# Side-chain swaps in an antibody Fv against a PepSY domain-containing protein

The target was a PepSY domain-containing protein from Planctomycetia.

Target sequence: MESSETIRAHAIDFFLENGADPTAGMQEVIVLADGCYSGRRFFCAELQVAWNPQTGILSLIDDKAETTEISINDEDPTANAA

Starting Fv, with the heavy chain (HC) and light chain (LC) each numbered sequentially: VH: QVQLQESGPGLVKPSETLSLTCTVSGFTSSKFVIHWVRQAPGKGLEWLGVINSNGVAFYNTPFTSRLTISVDTSKNQFSLKLSSVTAADTAVYYCARTKHGAMDHWGQGTLVTVSS VL: EIVLTQSPDFQSVTPKEKVTITCRASQSVYDRLHWYQQKPDQSPKLLIKHVSTLQSGIPSRFSGSGSGTDFTLTINSLEAEDAATYYCQQSLSLPSTFGQGTKLEIK

Predicted structure:
């Protein structure tokens, strides 16, 4: 079962691989569109990871603003808009 | 082409400090993550710790008081120091590079024997 | 810490037969599970990443499956060169951990 933990683990790997310390200051925010859950964003240092559950695409944005996309076949099963 | 090579003394006396170096080459980026893994003779793989190219390191719990992992980015060298060694620390020591959590490149390993 | 338990510890198998090795995690590791092959006196080699993705250069007779806590490595037509020890590894959380290993021998 895919979940927000899987997406978070990918984000942590990306932050470590790019020289950041995710234990020192990783931020996680929920993205809403028209009041409905639309994904998650993770921030650490100058790095960002964006999860789009509608497309199943995880976007990895490095410190040079270059983006790598990964296709994830699962959505967050607990996703609820706040 | 990515290459990792461990080097070290081969023999260390009990209670002394084991020191190893992992030299990396063939990387196109200065940003990567190196893991240290060891294997006692006839035994399985034991994860020791990880470090990124900016020196952020995490250690396996049993080793937090004895293990230091560091990096010298000017030389593309990663170092491991394990203090107060005993015969239980006799093992082949590996360094490995990860991508997305998977260790896709490994060094050849270096055997360290702890013996008086 | 997440414990990985492999089964069997040892298996003696006939060439061209199908071999199945299991890895059971003490808690869900989702898709953060990888498989390695280690031949005698050699470094481990990555076979399969993220449960089922075959690493480049690995023969198609190797496959992986599973999810959550239960994972399987399959060798569909065993060859003599596949005699080795196989390890699973989780990368969900630190410390990263390995299974205890499964040794395959060829009859």

Every structure here, and every gain, loss or tie in binding, was computed rather than measured.

## CDR-L1 and CDR-H3

Variant 1 was LC R32K, in CDR-L1. The starting design, which served as the first reference, could not be placed reliably on the target, so the arginine's partners were unknown. The swap left the predicted hold on the target looser. The lysine variant had no reliable placement either, so contacts could not explain the loss. LC Arg32 stayed.

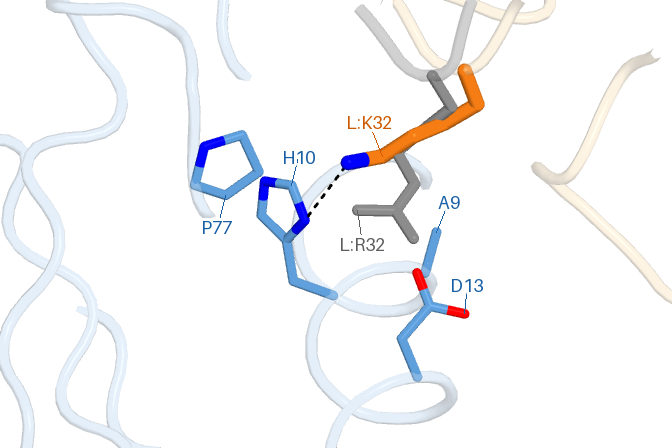
LC R32K, with the old side chain in gray, the new one in orange, and target Ala9, His10, Asp13 and Pro77 in blue. Each close-up shows one of several predicted models, with close polar atoms joined by dashes; some don't hold up in repeat predictions, and the text doesn't count them.

Variant 2, HC H100K, replaced a CDR-H3 histidine whose contacts were likewise unknown. On a quick pass, the swap seemed neutral for predicted binding. The binding mode remained unresolved with the flexible, positively charged lysine, and the reference was unchanged.

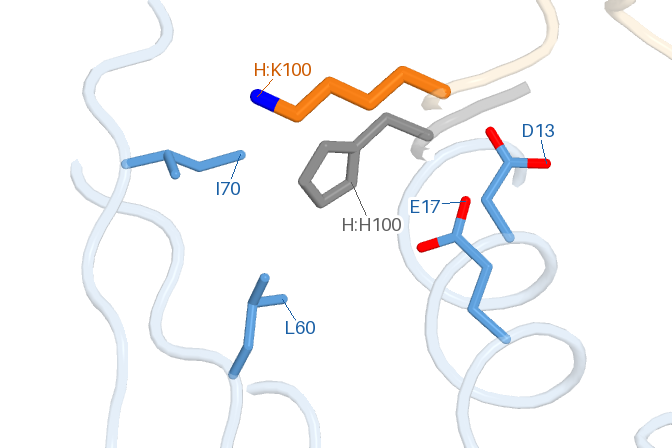
HC H100K, shown with target Asp13, Glu17, Leu60 and Ile70.

Variant 3 combined HC M103F/LC D31N, in CDR-H3 and CDR-L1, where neither old residue had assignable contacts. It was predicted to leave the Fv better able to bind, and it became the reference. A defined pose now emerged, in which LC Asn31 grazed target Glu75 and HC Phe103 made no consistent target contact. Removing a negative charge near an acidic target may have helped, or the aromatic ring may have steadied CDR-H3, but the effects could not be separated.

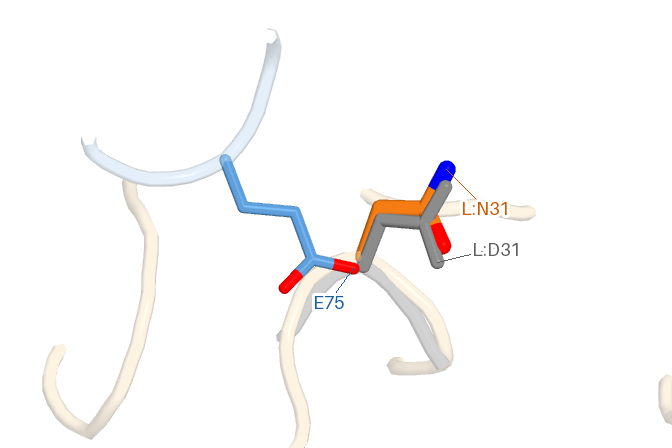
LC D31N near target Glu75, with the old binder laid onto the new pose.

Variant 4, HC T98S, removed a methyl group from a CDR-H3 threonine that lightly touched target Glu17. The modelled hold stayed as it was. Serine kept both the hydroxyl and the faint contact, suggesting that the methyl mattered little in this setting. The swap was not kept.

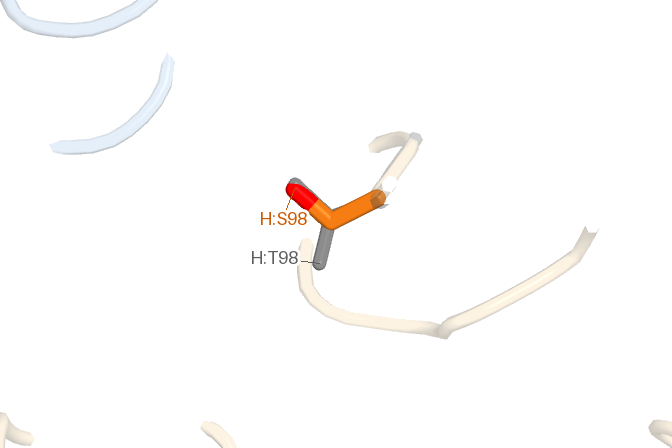
HC T98S, with the old binder laid onto the new pose and no target residue close enough to draw.

## CDR-H2 and its fellow loops

Variant 5, HC S53T, added a methyl group to a CDR-H2 serine that had no lasting contact with the target. The swap seemed to help computed binding and was carried forward. Threonine made no consistent contact either, so the interface offered no direct explanation. Its branched side chain may have restricted the loop's shape.

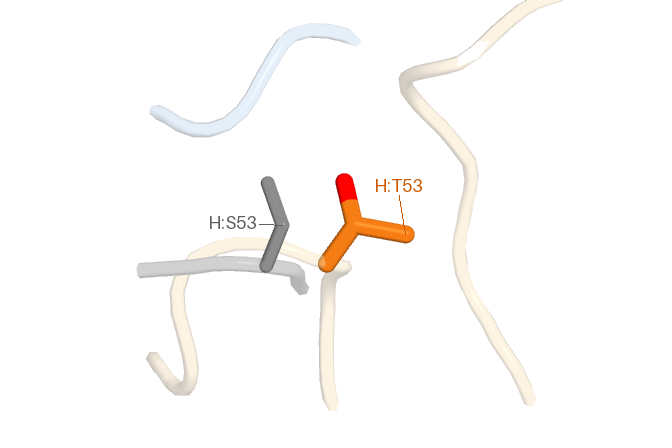
HC S53T, with no target residue within drawing range.

Variant 6 was HC N52G/G101M. HC Asn52 had hydrogen-bonded to the backbone of target Leu16 and Ala20 and rested against Gly19, while HC Gly101, in CDR-H3, had brushed target Asp13. The pair was predicted to leave the Fv far less able to bind and was dropped. No dependable pose remained. Losing the amide's hydrogen bonds was a plausible cause, as was crowding from a methionine where there had been no side chain.

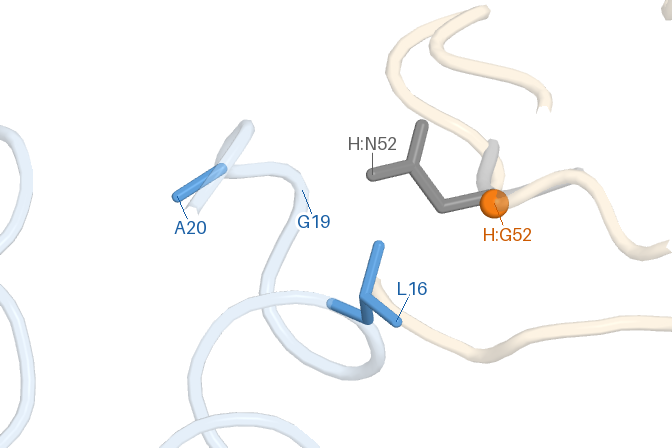
HC N52G beside target Leu16, Gly19 and Ala20, with the variant laid onto the earlier design's pose.

Variant 7 was HC V33A/LC N31E. The CDR-H1 valine had sat against target Leu16 and Glu17, and the CDR-L1 asparagine at this stage just reached target Thr6. The swaps tightened the predicted hold, and this variant became the reference. LC Glu31 lay against target Thr6 and hydrogen-bonded to it and to His10, while HC Ala33 only skimmed the valine's former partners. Elsewhere, HC Thr98 gained a hydrogen bond to target Glu17, and HC His100 met target Ile70. Glutamate's longer reach may have helped, or the smaller alanine may have let CDR-H3 settle closer.

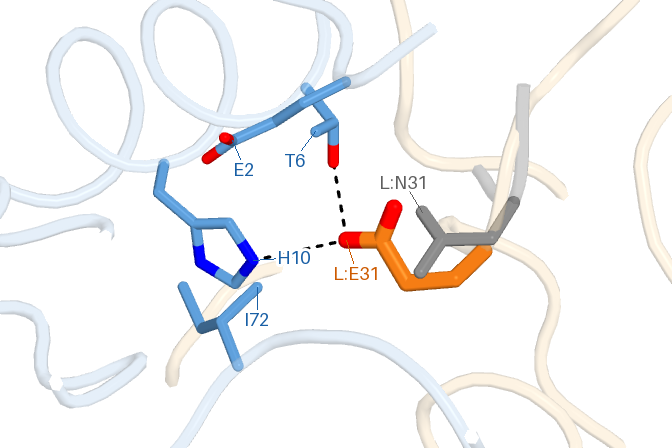
LC N31E, shown with target Glu2, Thr6, His10 and Ile72.

Variant 8, HC N52Q, lengthened the side chain that bonded to the backbone of target Leu16 and Ala20 and lay against Leu16 and Gly19. It seemed to hurt predicted binding badly and was discarded. The complex lost its defined arrangement even though the amide was retained. Hydrogen bonds to a backbone demand close control of distance and angle, and an extra methylene probably spoiled that fit.

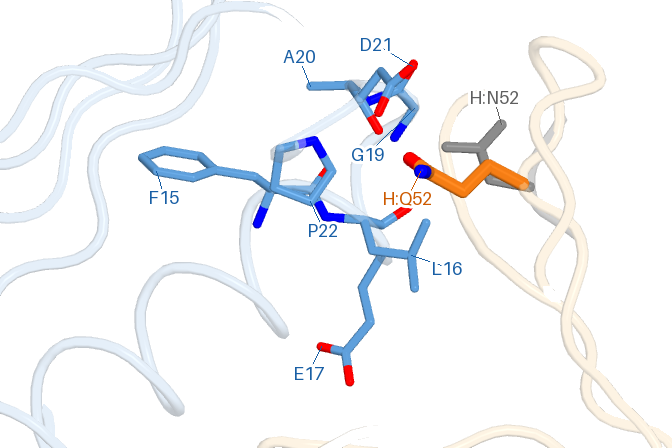
HC N52Q laid onto the earlier design's pose, beside the target stretch from Phe15 to Pro22.

## CDR-H3 and CDR-H1

Variant 9, HC H100R, replaced the histidine resting on target Ile70. The Fv was expected to be about as able to bind as before. Arginine kept that contact and added a backbone-mediated hydrogen bond with target Glu17. Together with the earlier lysine result, this suggested a position tolerant of long, basic side chains. The reference kept histidine.

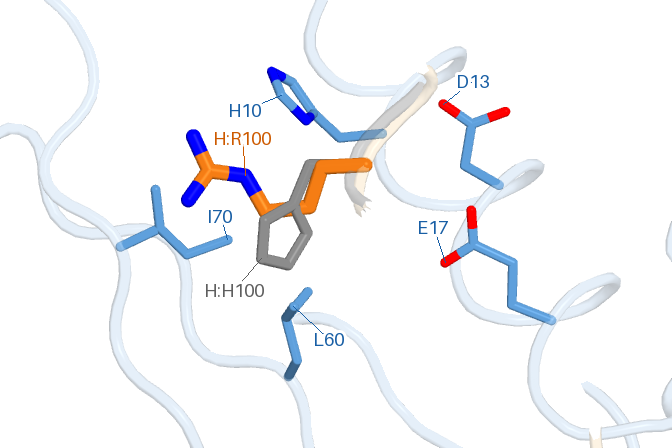
HC H100R, shown with target His10, Asp13, Glu17, Leu60 and Ile70.

Variant 10 was HC K31R/A33R, in CDR-H1. The lysine had leaned on target Asn18, and the alanine had made slight contact with target Leu16 and Glu17. The modelled hold became far looser, and neither swap was kept. No trustworthy pose was found. Replacing alanine with bulky arginine looked the more disruptive change, although neither was tested alone.

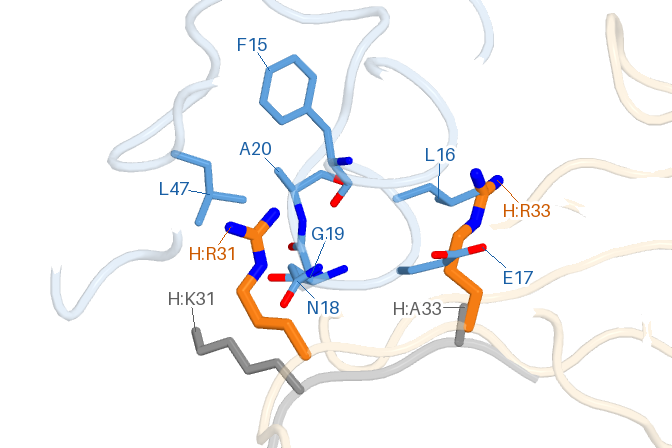
HC K31R/A33R laid onto the earlier design's pose, with target Phe15 through Ala20 and Leu47.

Variant 11, HC K99G, removed a CDR-H3 side chain at a position that only grazed target Glu17. It seemed neutral in the binding prediction and was not adopted. Glycine kept the marginal contact, LC Tyr30 gained a hydrogen bond to target Glu5, and HC His100 lost its packing against target Ile70. The lysine apparently contributed little, or these shifts offset each other.

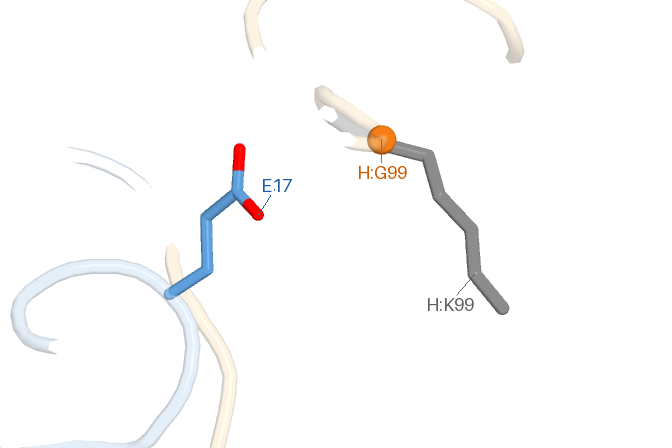
HC K99G beside target Glu17.

## The light-chain loops

Variant 12 was LC R32F/L92Y. LC Arg32 had formed a salt bridge with target Asp13, hydrogen-bonded to His10, and lain along Ala9 and His10. LC Leu92, in CDR-L3, had lightly touched target Glu5, Thr6 and Ala9. The variant was predicted to be far less able to bind and was set aside. It could not be positioned with confidence. Phenylalanine could supply neither arginine's charge nor its hydrogen bonds, a likely cause, though the larger tyrosine may also have crowded the target helix.

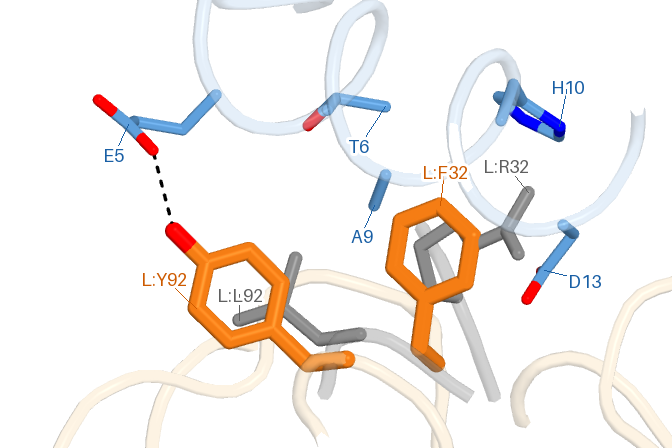
LC R32F/L92Y, shown with target Glu5, Thr6, Ala9, His10 and Asp13.

Variant 13 was LC E31N/S91N. The glutamate had hydrogen-bonded to target Thr6 and His10, and the CDR-L3 serine had brushed target Ala9 and Asp13. The predicted hold stayed about as it was, so the reference stood. LC Asn31 retained only a faint touch on target Thr6, but LC Asn91 hydrogen-bonded to target Asp13. HC His100 and Gly101 also gained backbone hydrogen bonds to target Glu17. The new bonds may have compensated for the lost ones, or neither swap may have mattered much.

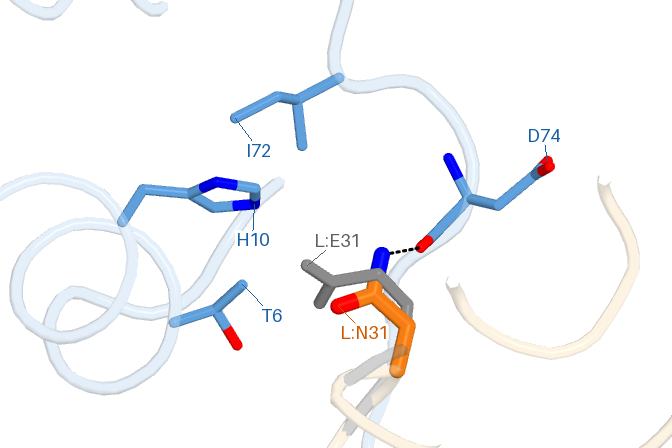
LC E31N, shown with target Thr6, His10, Ile72 and Asp74.

## Around target Glu17

Variant 14, HC F32N, replaced a CDR-H1 phenylalanine in glancing contact with target Glu17. Computed binding seemed unaffected, and the swap was not retained. HC Asn32 formed a backbone-to-backbone hydrogen bond with that glutamate, HC Lys31 gained a salt bridge with target Asp63, and HC Ala33 settled against target Leu16 and Glu17. Why these additions brought no gain was unclear; the lost ring may have supported the loop.

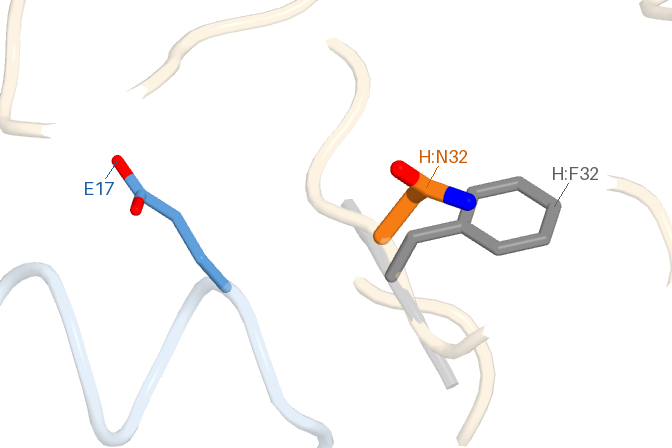
HC F32N beside target Glu17.

Variant 15 repeated HC T98S, this time in a reference whose threonine hydrogen-bonded to target Glu17. It was predicted to leave the Fv better able to bind and became the reference. Serine preserved the bond, the backbones of HC His100 and Gly101 bonded to the same glutamate, and HC Ala33 pressed against it. Losing the methyl may have let CDR-H3 close around the carboxylate, though similar backbone bonds had brought no net gain in variant 13. Since the swap was neutral in variant 4, its benefit probably depended on the changes adopted in between.

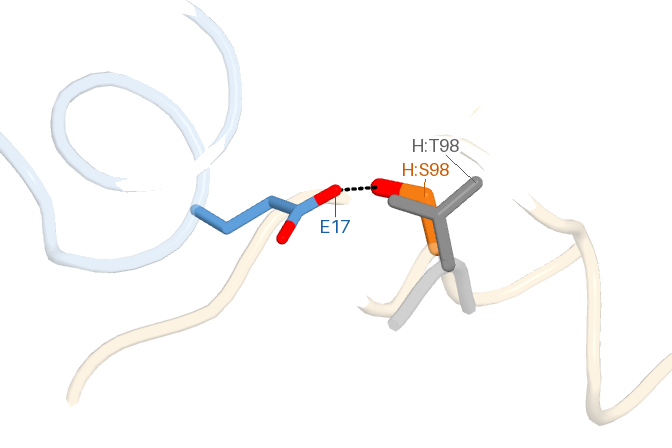
HC T98S beside target Glu17.

## The whole interface

Variant 15 was the best design overall, with predicted binding far better than the start and an interface modelled with moderate confidence. Relative to the start, it carried HC V33A/S53T/T98S/M103F and LC D31E.

Final Fv: VH: QVQLQESGPGLVKPSETLSLTCTVSGFTSSKFAIHWVRQAPGKGLEWLGVINTNGVAFYNTPFTSRLTISVDTSKNQFSLKLSSVTAADTAVYYCARSKHGAFDHWGQGTLVTVSS VL: EIVLTQSPDFQSVTPKEKVTITCRASQSVYERLHWYQQKPDQSPKLLIKHVSTLQSGIPSRFSGSGSGTDFTLTINSLEAEDAATYYCQQSLSLPSTFGQGTKLEIK

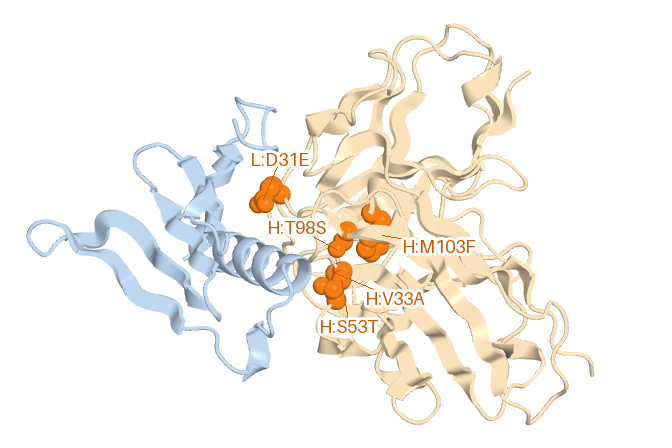
The final complex, with the target in pale blue, the Fv in pale orange, and side chains that differ from the start as orange spheres.

Along the target helix, the predictions favored arginine at LC 32, pairing with target Asp13 and His10. Even lysine fared worse there. LC Tyr30 covered target Glu2, Glu5 and Thr6, and LC His50 lay against target His10. Glutamate at LC 31 reached target Thr6 and His10, though its benefit was never isolated.

At target Leu16 and the loop beyond it, the predictions favored the short amide of HC Asn52 for bonding to the backbone. HC Asn54 bonded to the backbone of target Gly19, while hydrophobic HC Val50, Val56 and Phe58 gathered around target Leu16. Near target Glu17, the favored design combined a small hydroxyl side chain at HC 98, alanine at HC 33 and an accessible CDR-H3 backbone. Threonine was preferred at HC 53 despite lacking a steady contact, and HC 32, 99 and 100 tolerated the swaps tried.

The predictions argued against replacing LC Arg32 or changing the length of HC Asn52. Less certainly, because the evidence came from paired swaps, they also disfavored added bulk at HC 33, HC 101 and LC 92.